Q: The target is the DNA sulfur modification protein DndE from Pseudomonas: MIDRVRLTAAAKNQLITIKKRTGIVHYNSICRHAMCISLSASSDLVVERLSFSEGLEIDWSVLTGGNEELYINIIKASLGKEDVSEELLKDMATAHIHRGLSYIFSRPDNELFSSALLG

The starting nanobody, numbered sequentially, is: QVQLQESGGGLVQAGGSLRLSCAASGTILSTSKVGWYRQAPGKEREFVAAIIGRVVLLYADSVKGRFTISRDNAKNTVYLQMNSLKPEDTAVYYCAVGRRLSLDTEEYDYWGQGTQVTVSS

Here is the predicted structure of the unmutated complex.
Amino acid sequence: MIDRVRLTAAAKNQLITIKKRTGIVHYNSICRHAMCISLSASSDLVVERLSFSEGLEIDWSVLTGGNEELYINIIKASLGKEDVSEELLKDMATAHIHRGLSYIFSRPDNELFSSALLG
Amino acid sequence: QVQLQESGGGLVQAGGSLRLSCAASGTILSTSKVGWYRQAPGKEREFVAAIIGRVVLLYADSVKGRFTISRDNAKNTVYLQMNSLKPEDTAVYYCAVGRRLSLDTEEYDYWGQGTQVTVSS
Repeated sequence: MIDRVRLTAAAKNQLITIKKRTGIVHYNSICRHAMCISLSASSDLVVERLSFSEGLEIDWSVLTGGNEELYINIIKASLGKEDVSEELLKDMATAHIHRGLSYIFSRPDNELFSSALLG
Repeated sequence: QVQLQESGGGLVQAGGSLRLSCAASGTILSTSKVGWYRQAPGKEREFVAAIIGRVVLLYADSVKGRFTISRDNAKNTVYLQMNSLKPEDTAVYYCAVGRRLSLDTEEYDYWGQGTQVTVSS
């Protein structure tokens, strides 16, 4: 099961910047929105090997706002299959959060959180 | 009974492009782990790329940015688009299918016969 999510140093810096730009108080709220944005994206997810040196860790329970199983089930649904290894689920959650942070970071201030489309 | 048929190999000049296909019968590729592997003469078989389930892609560092894995669910076929080919890409390319979705690059149940790709300088 996923117990925590690790962010790279680059993703941590994006998160700090997004927090300043949006005024959102908690990193977990930003990361949760980032994950949802990435899950709604039409482009296929690319899983990469990441270095977490000088990054940040967030508990999965805190990140999901206590809805741990809900987000696991959403990730499984995106794959179209129930029989999925825990390692893949953890790496997908990590990858979605990183992609989502990159998407938000790249937006101008008036578009930091677009209307979410869940696909 | 699962059958995999690779096609699209051949001889190409360095810098050129080829598209490999892996067509399957007896299994549904859209919910499977599908991988491409290659084996050059005198070397061990190495991982190239995979598509895992509907949306997850994984690439070896040596091909990232040059190769793209994709799928046509209507044809039950997975493709490997190979651009900017180098002589080092010369190998027999195999497709493989696994029923369990994982990042383990060695966990596959069925293998194709392979297709030869030769990149000349």

A: Every structure and effect described here is computed, not measured.

Q: The first round is G53S+R54Q+L57E, in the binder's CDR2. Gly53 grazes target Leu79, Arg54 pairs backbones with Leu79, and Leu57 lies against target Asp44 and Val46 while pairing backbones with Leu45 and Val47. Is binding lost?

A: Yes, predicted binding declines steeply, and no reliable pose emerges. Glutamate beside target Asp44 may be repelled, but no swap is tested alone.

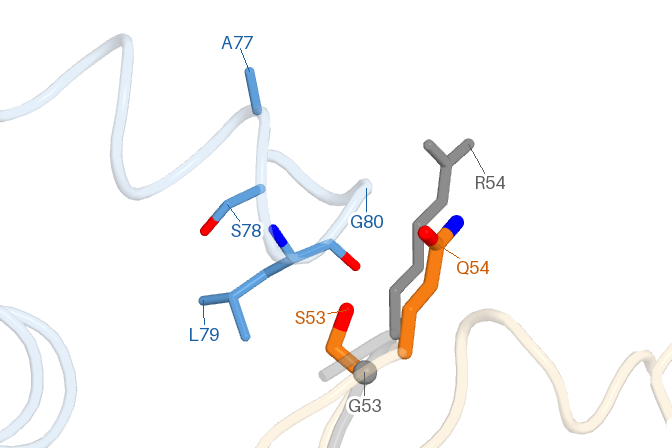
R54Q+G53S overlaid on the parent's pose near target Ala77 to Gly80, with old side chains gray, new ones orange and target residues blue. Here and below, any dashes link polar atoms that lie close in one sampled model; only those that persist from model to model count as bonds in the text.

Q: Binder Arg99, in CDR3, hydrogen-bonds through its backbone to target Lys81. What does R99L do to affinity?

A: It reduces predicted affinity and leaves the pose uncertain. A backbone bond doesn't explain that, though losing positive charge near an acidic site might.

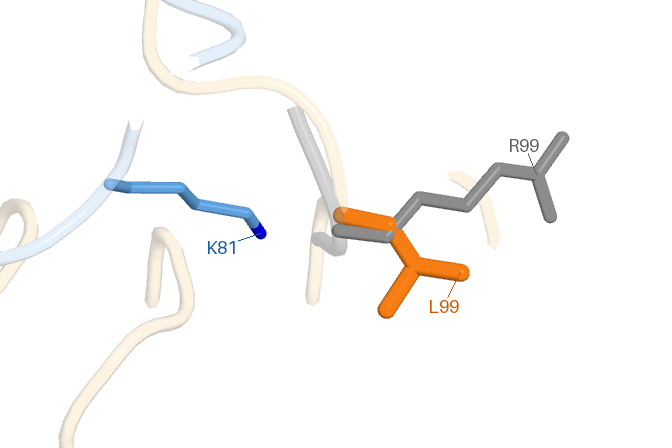
R99L beside target Lys81.

Q: Next is I52P+G53D+L103F. Binder Ile52 and Gly53 brush target Leu79, while CDR3's Leu103 rests on target Leu88 and Asp91. Is my colleague right to expect poorer binding?

A: Yes, it is predicted to be far poorer, with no dependable pose. Proline or aspartate could distort CDR2.

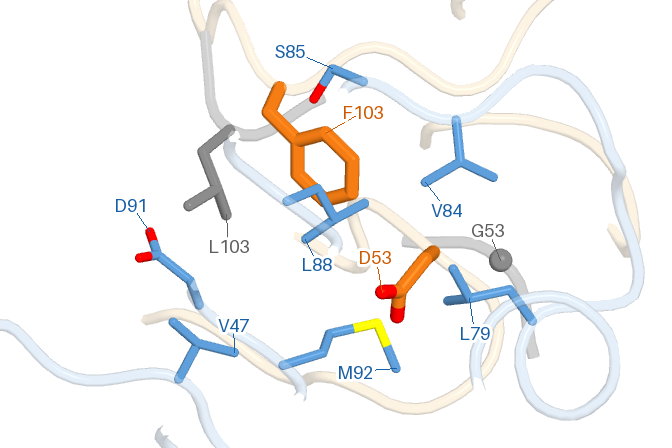
L103F+G53D overlaid on the parent's pose near target Leu79, Leu88 and Asp91.

Q: Binder Val55 pairs backbones with target Leu45, binder Leu58 touches target Val47, and CDR3's Thr105 has no lasting contact. Can I order V55G+L58F+T105E without losing binding?

A: Yes, binding is expected to improve, and this becomes the parent. Gly55 keeps the backbone bond, Phe58 reaches target Leu88 as well as Val47, and Glu105 finds no steady partner. The larger ring may cover this hydrophobic patch better, although binder Val56 and Leu103 each lose some packing and the credit can't be divided.

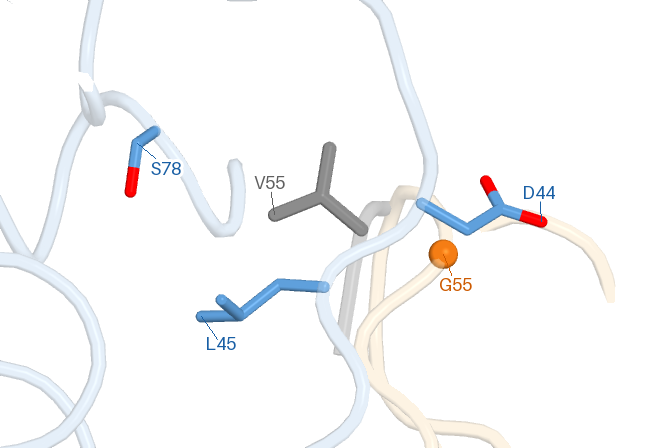
V55G near target Asp44, Leu45 and Ser78.

Q: Binder Gly55 now has just that backbone bond, and Leu103 has no stable contact. Would G55N+L103Y bind any differently?

A: Yes, more strongly in the prediction, making it the new parent. Asn55 adds packing against target Asp44. Tyr103 lies across target Glu87, Leu88 and Asp91 and hydrogen-bonds to Asp91. A ring with a polar tip plausibly suits this partly greasy, partly acidic helix, though either swap could contribute.

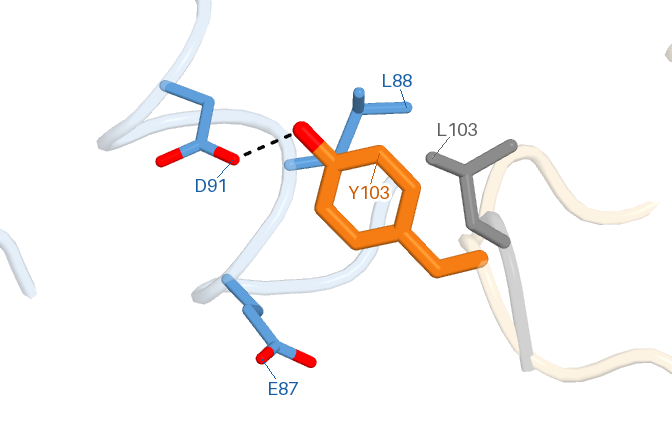
L103Y beside target Glu87, Leu88 and Asp91.

Q: Binder Leu57 sits on target Asp44 and Val46, binder Phe58 covers target Val47, and CDR3's Ser102 skims target Ser85 and Leu88. Is binding lost with L57F+F58I+S102W?

A: Yes, modelled binding falls sharply, with no trustworthy pose. The new rings may crowd the interface, or the ring at 58 may be missed.

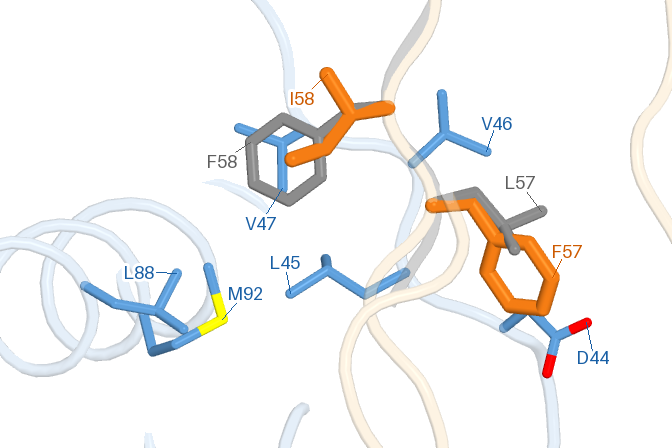
L57F+F58I overlaid on the parent's pose near target Asp44 to Val47, Leu88 and Met92.

Q: With binder Asn55 against target Asp44, and binder Ser102 just reaching target Ser85 and Leu88, what does N55D+S102E do to affinity?

A: It greatly reduces predicted affinity, and the pose is unresolved. Repulsion is a likely cause, since both swaps add negative charge facing an acidic surface.

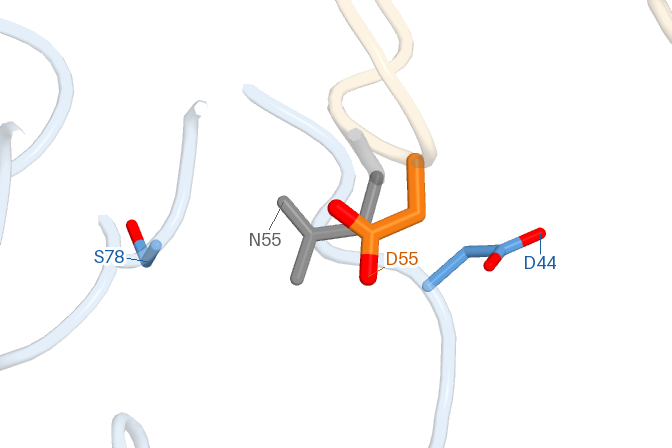
N55D near target Asp44 and Ser78.

Q: Binder Arg54 hydrogen-bonds to the target backbone from Ala77 to Leu79. In CDR3, Arg100 forms a salt bridge with target Asp83, and Tyr103 covers the helix. My colleague thinks R54K+R100V+Y103S binds more poorly. Does it?

A: Yes, according to the prediction. Lys54 holds no steady contact, Val100 loses the bridge, and Ser103 keeps the bond to target Asp91 without the packing. Any of these losses could matter.

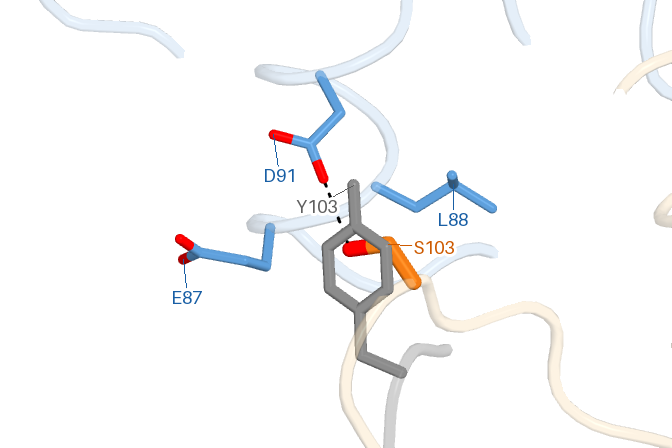
Y103S beside target Glu87, Leu88 and Asp91.

Q: Binder Thr31, in CDR1, leans on target Gly80. Can I safely order T31Q?

A: No, binding is expected to drop. Gln31 makes a backbone hydrogen bond to target Lys81, but the Gly80 contact goes, as does binder Arg54's packing against target Leu79. The longer side chain may fit this loop less snugly.

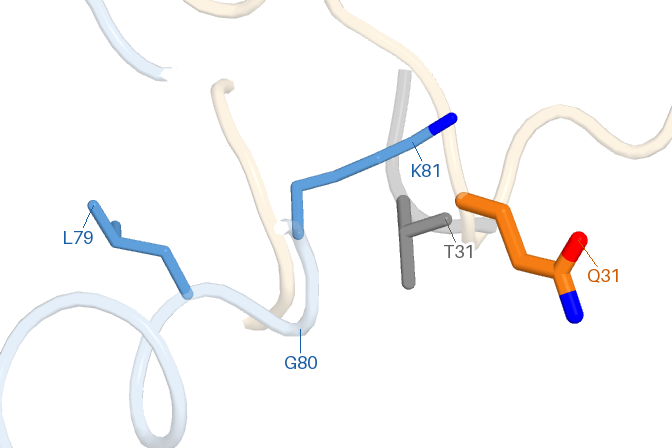
T31Q near target Leu79, Gly80 and Lys81.

Q: Binder Phe58 rests on target Val47. Would F58W change binding?

A: Yes, predicted binding strengthens, and this becomes the parent. Trp58 still contacts Val47. Binder Thr31 regains a backbone bond to target Lys81, while binder Asn55 leaves target Asp44. The contacts don't clearly explain the gain, but the broader ring may bury more hydrophobic surface.

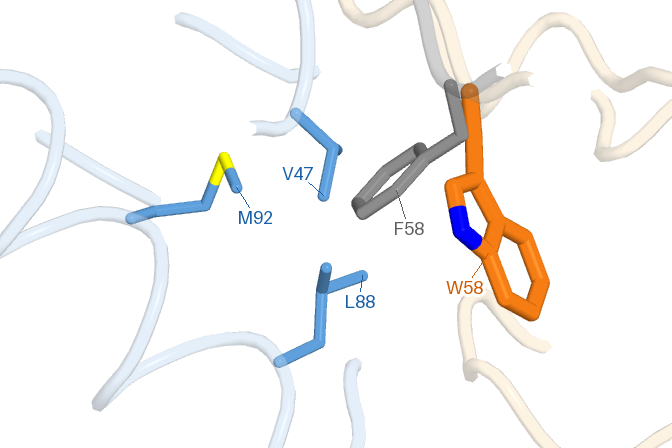
F58W near target Val47, Leu88 and Met92.

Q: Binder Trp58 covers target Val47, and binder Tyr103 spans target Glu87, Leu88 and Asp91. Is binding lost with W58F+Y103L?

A: Yes, computed binding declines. Phe58 keeps Val47, but Leu103 reaches only Leu88 and loses the hydrogen bond. Undoing the tryptophan probably costs something too.

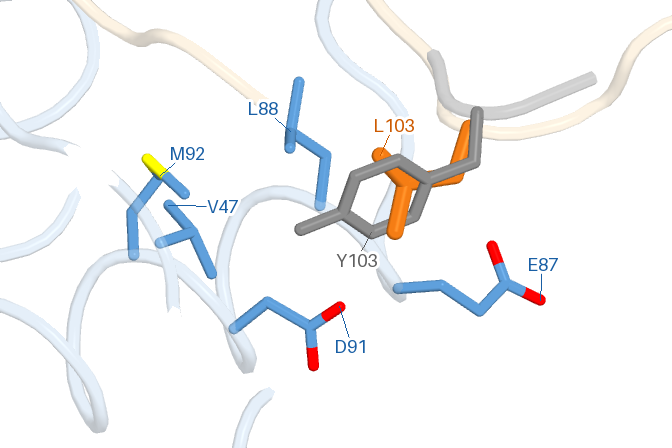
Y103L near target Glu87, Leu88 and Asp91.

Q: Binder Tyr103 hydrogen-bonds to target Asp91. What does Y103F alone do to affinity?

A: It lowers predicted affinity. Phe103 nestles against target Val47, Leu88 and Asp91 but cannot make that bond. Only the hydroxyl is removed, so this is the cleanest evidence that it helps.

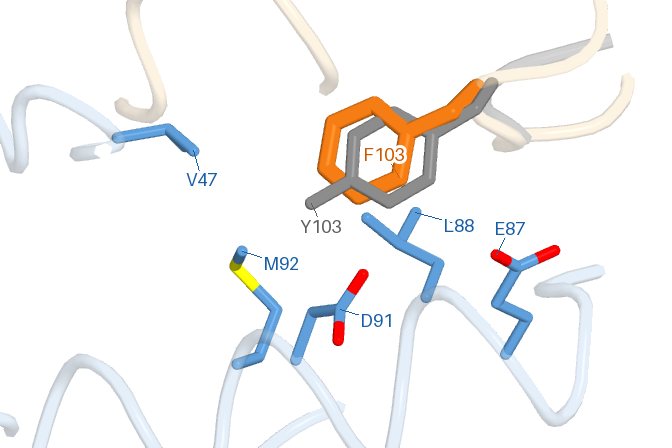
Y103F near target Val47, Leu88 and Asp91.

Q: Binder Leu57 touches target Asp44 and Val46. In CDR3, Arg100 bridges to target Asp83, and Leu101 tucks against target Leu79, Lys81 and Val84. Is L57Q+R100Y+L101R weaker, as my colleague suspects?

A: Yes, much weaker in the prediction, and the pose shifts. Gln57 hydrogen-bonds to target Asp44, Tyr100 moves onto the helix, and Arg101 only grazes target Glu87. Putting a charge into Leu101's hydrophobic niche may drive the rearrangement.

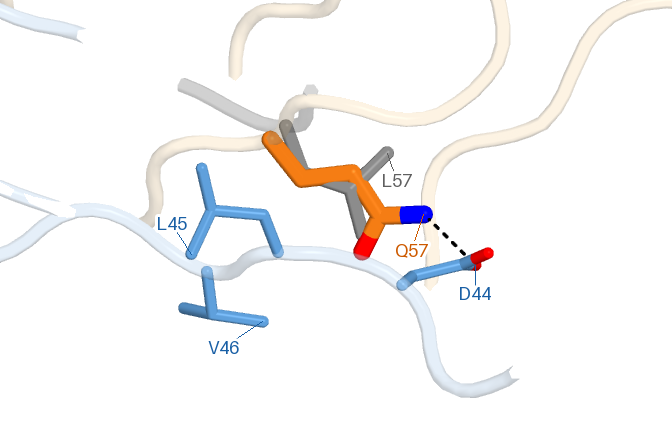
L57Q beside target Asp44, Leu45 and Val46.

Q: Binder Gly53 brushes target Leu79, while binder Leu101 fills that niche and pairs backbones with target Asp83 and Ser85. Can I order G53R+L101R without worry?

A: No, expected binding plunges, and no convincing pose remains. Arginine may be too bulky at 53 or too polar at 101.

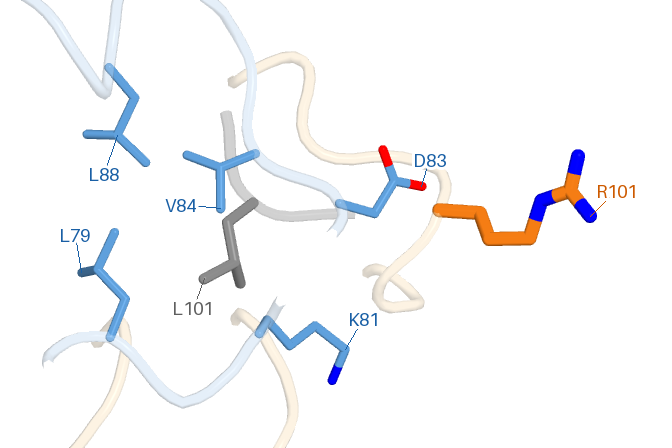
L101R overlaid on the parent's pose near target Leu79, Lys81 and Val84.

Q: CDR2's Val56 contacts target Leu79 and Met92, and binder Tyr103 lies on the helix. Would V56Y+Y103N bind differently from the parent?

A: Yes, far more weakly, as modelled. Tyr56 meets target Val47, Leu88 and Met92 but leaves Leu79, while Asn103 still bonds to target Asp91. Excess bulk at 56 and the missing ring at 103 are both plausible causes.

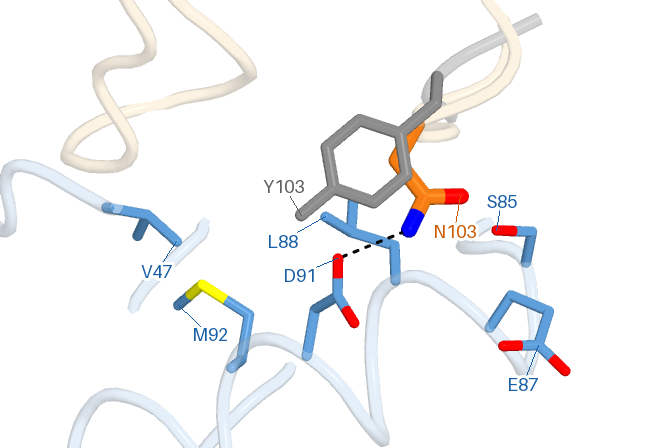
Y103N near target Glu87, Leu88 and Asp91.

Q: Binder Ile52 skims target Leu79 and Leu88, binder Val56 meets target Leu79 and Met92, and binder Arg100 pairs with target Asp83. Is binding lost with I52Y+V56K+R100Y?

A: Yes, predicted binding drops heavily, and the binder can't be placed reliably. Burying a lysine while giving up a salt bridge could account for it.

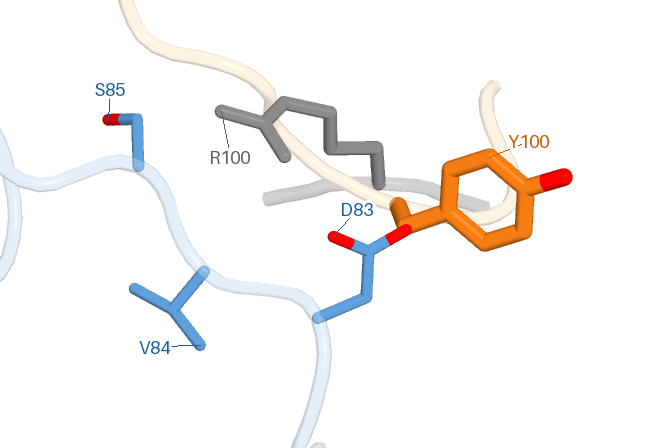
R100Y overlaid on the parent's pose near target Asp83, Val84 and Ser85.

Q: CDR1's Ser32 lightly touches target Lys81, with binder Val56 and Tyr103 placed as before. What does S32G+V56L+Y103S do to affinity?

A: Predicted affinity falls a long way. Gly32 has no lasting contact, Leu56 trades target Leu79 for Leu45, Val47 and Leu88, and Ser103 keeps only the bond to target Asp91. Binder Thr31 also lets go. A looser CDR1, crowding at 56 or the lost ring may be responsible.

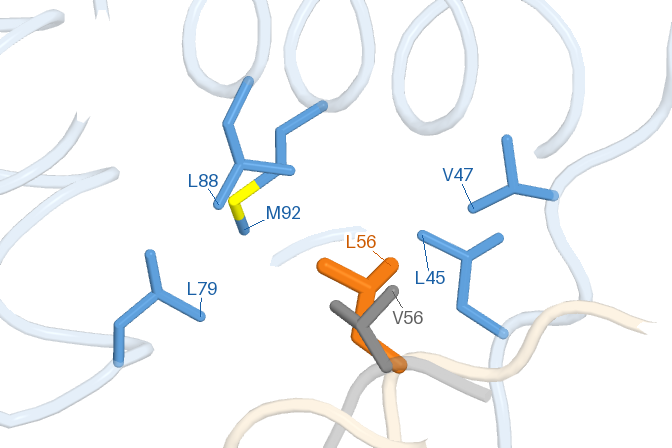
V56L among target Leu45, Val47, Leu79, Leu88 and Met92.

Q: Which design is best overall?

A: The parent from the F58W round, which carries V55N+L58W+L103Y+T105E and is predicted to bind far better than the start, with a confident interface: QVQLQESGGGLVQAGGSLRLSCAASGTILSTSKVGWYRQAPGKEREFVAAIIGRNVLWYADSVKGRFTISRDNAKNTVYLQMNSLKPEDTAVYYCAVGRRLSYDEEEYDYWGQGTQVTVSS

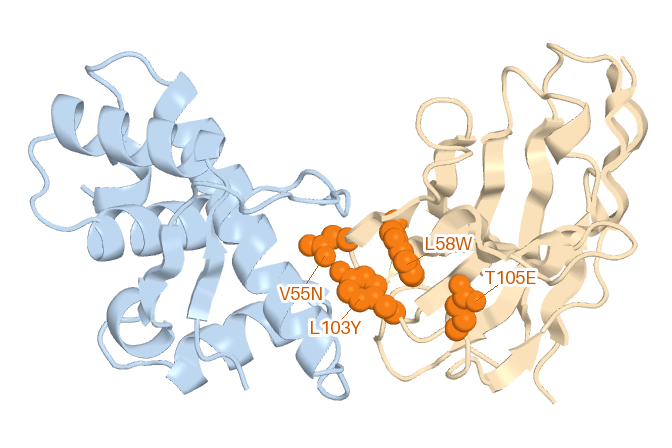
The final complex, with the target pale blue, the binder pale orange and the changed side chains as orange spheres.

Q: What does this target want from a binder?

A: The predictions favor backbone pairing, from CDR2 to target Leu45, Val47 and Leu79, and from binder Leu101 to target Asp83 and Ser85. Around it, they favor hydrophobic binder residues: compact Val56, Leu57, Leu101 and broad Trp58. The target's acids are met by binder Tyr103 at Asp91, binder Arg100 at Asp83, and framework Lys64 at Glu48.

Single swaps support binder Thr31, Trp58, Arg99 and Tyr103 with its hydroxyl, whereas Glu105 has no demonstrated role. The other lessons come from combined swaps and are less certain: keep binder position 53 small and the ring at 103, and avoid extra bulk at 56, charge at 56 or 101, and acids at 55, 57 or 102.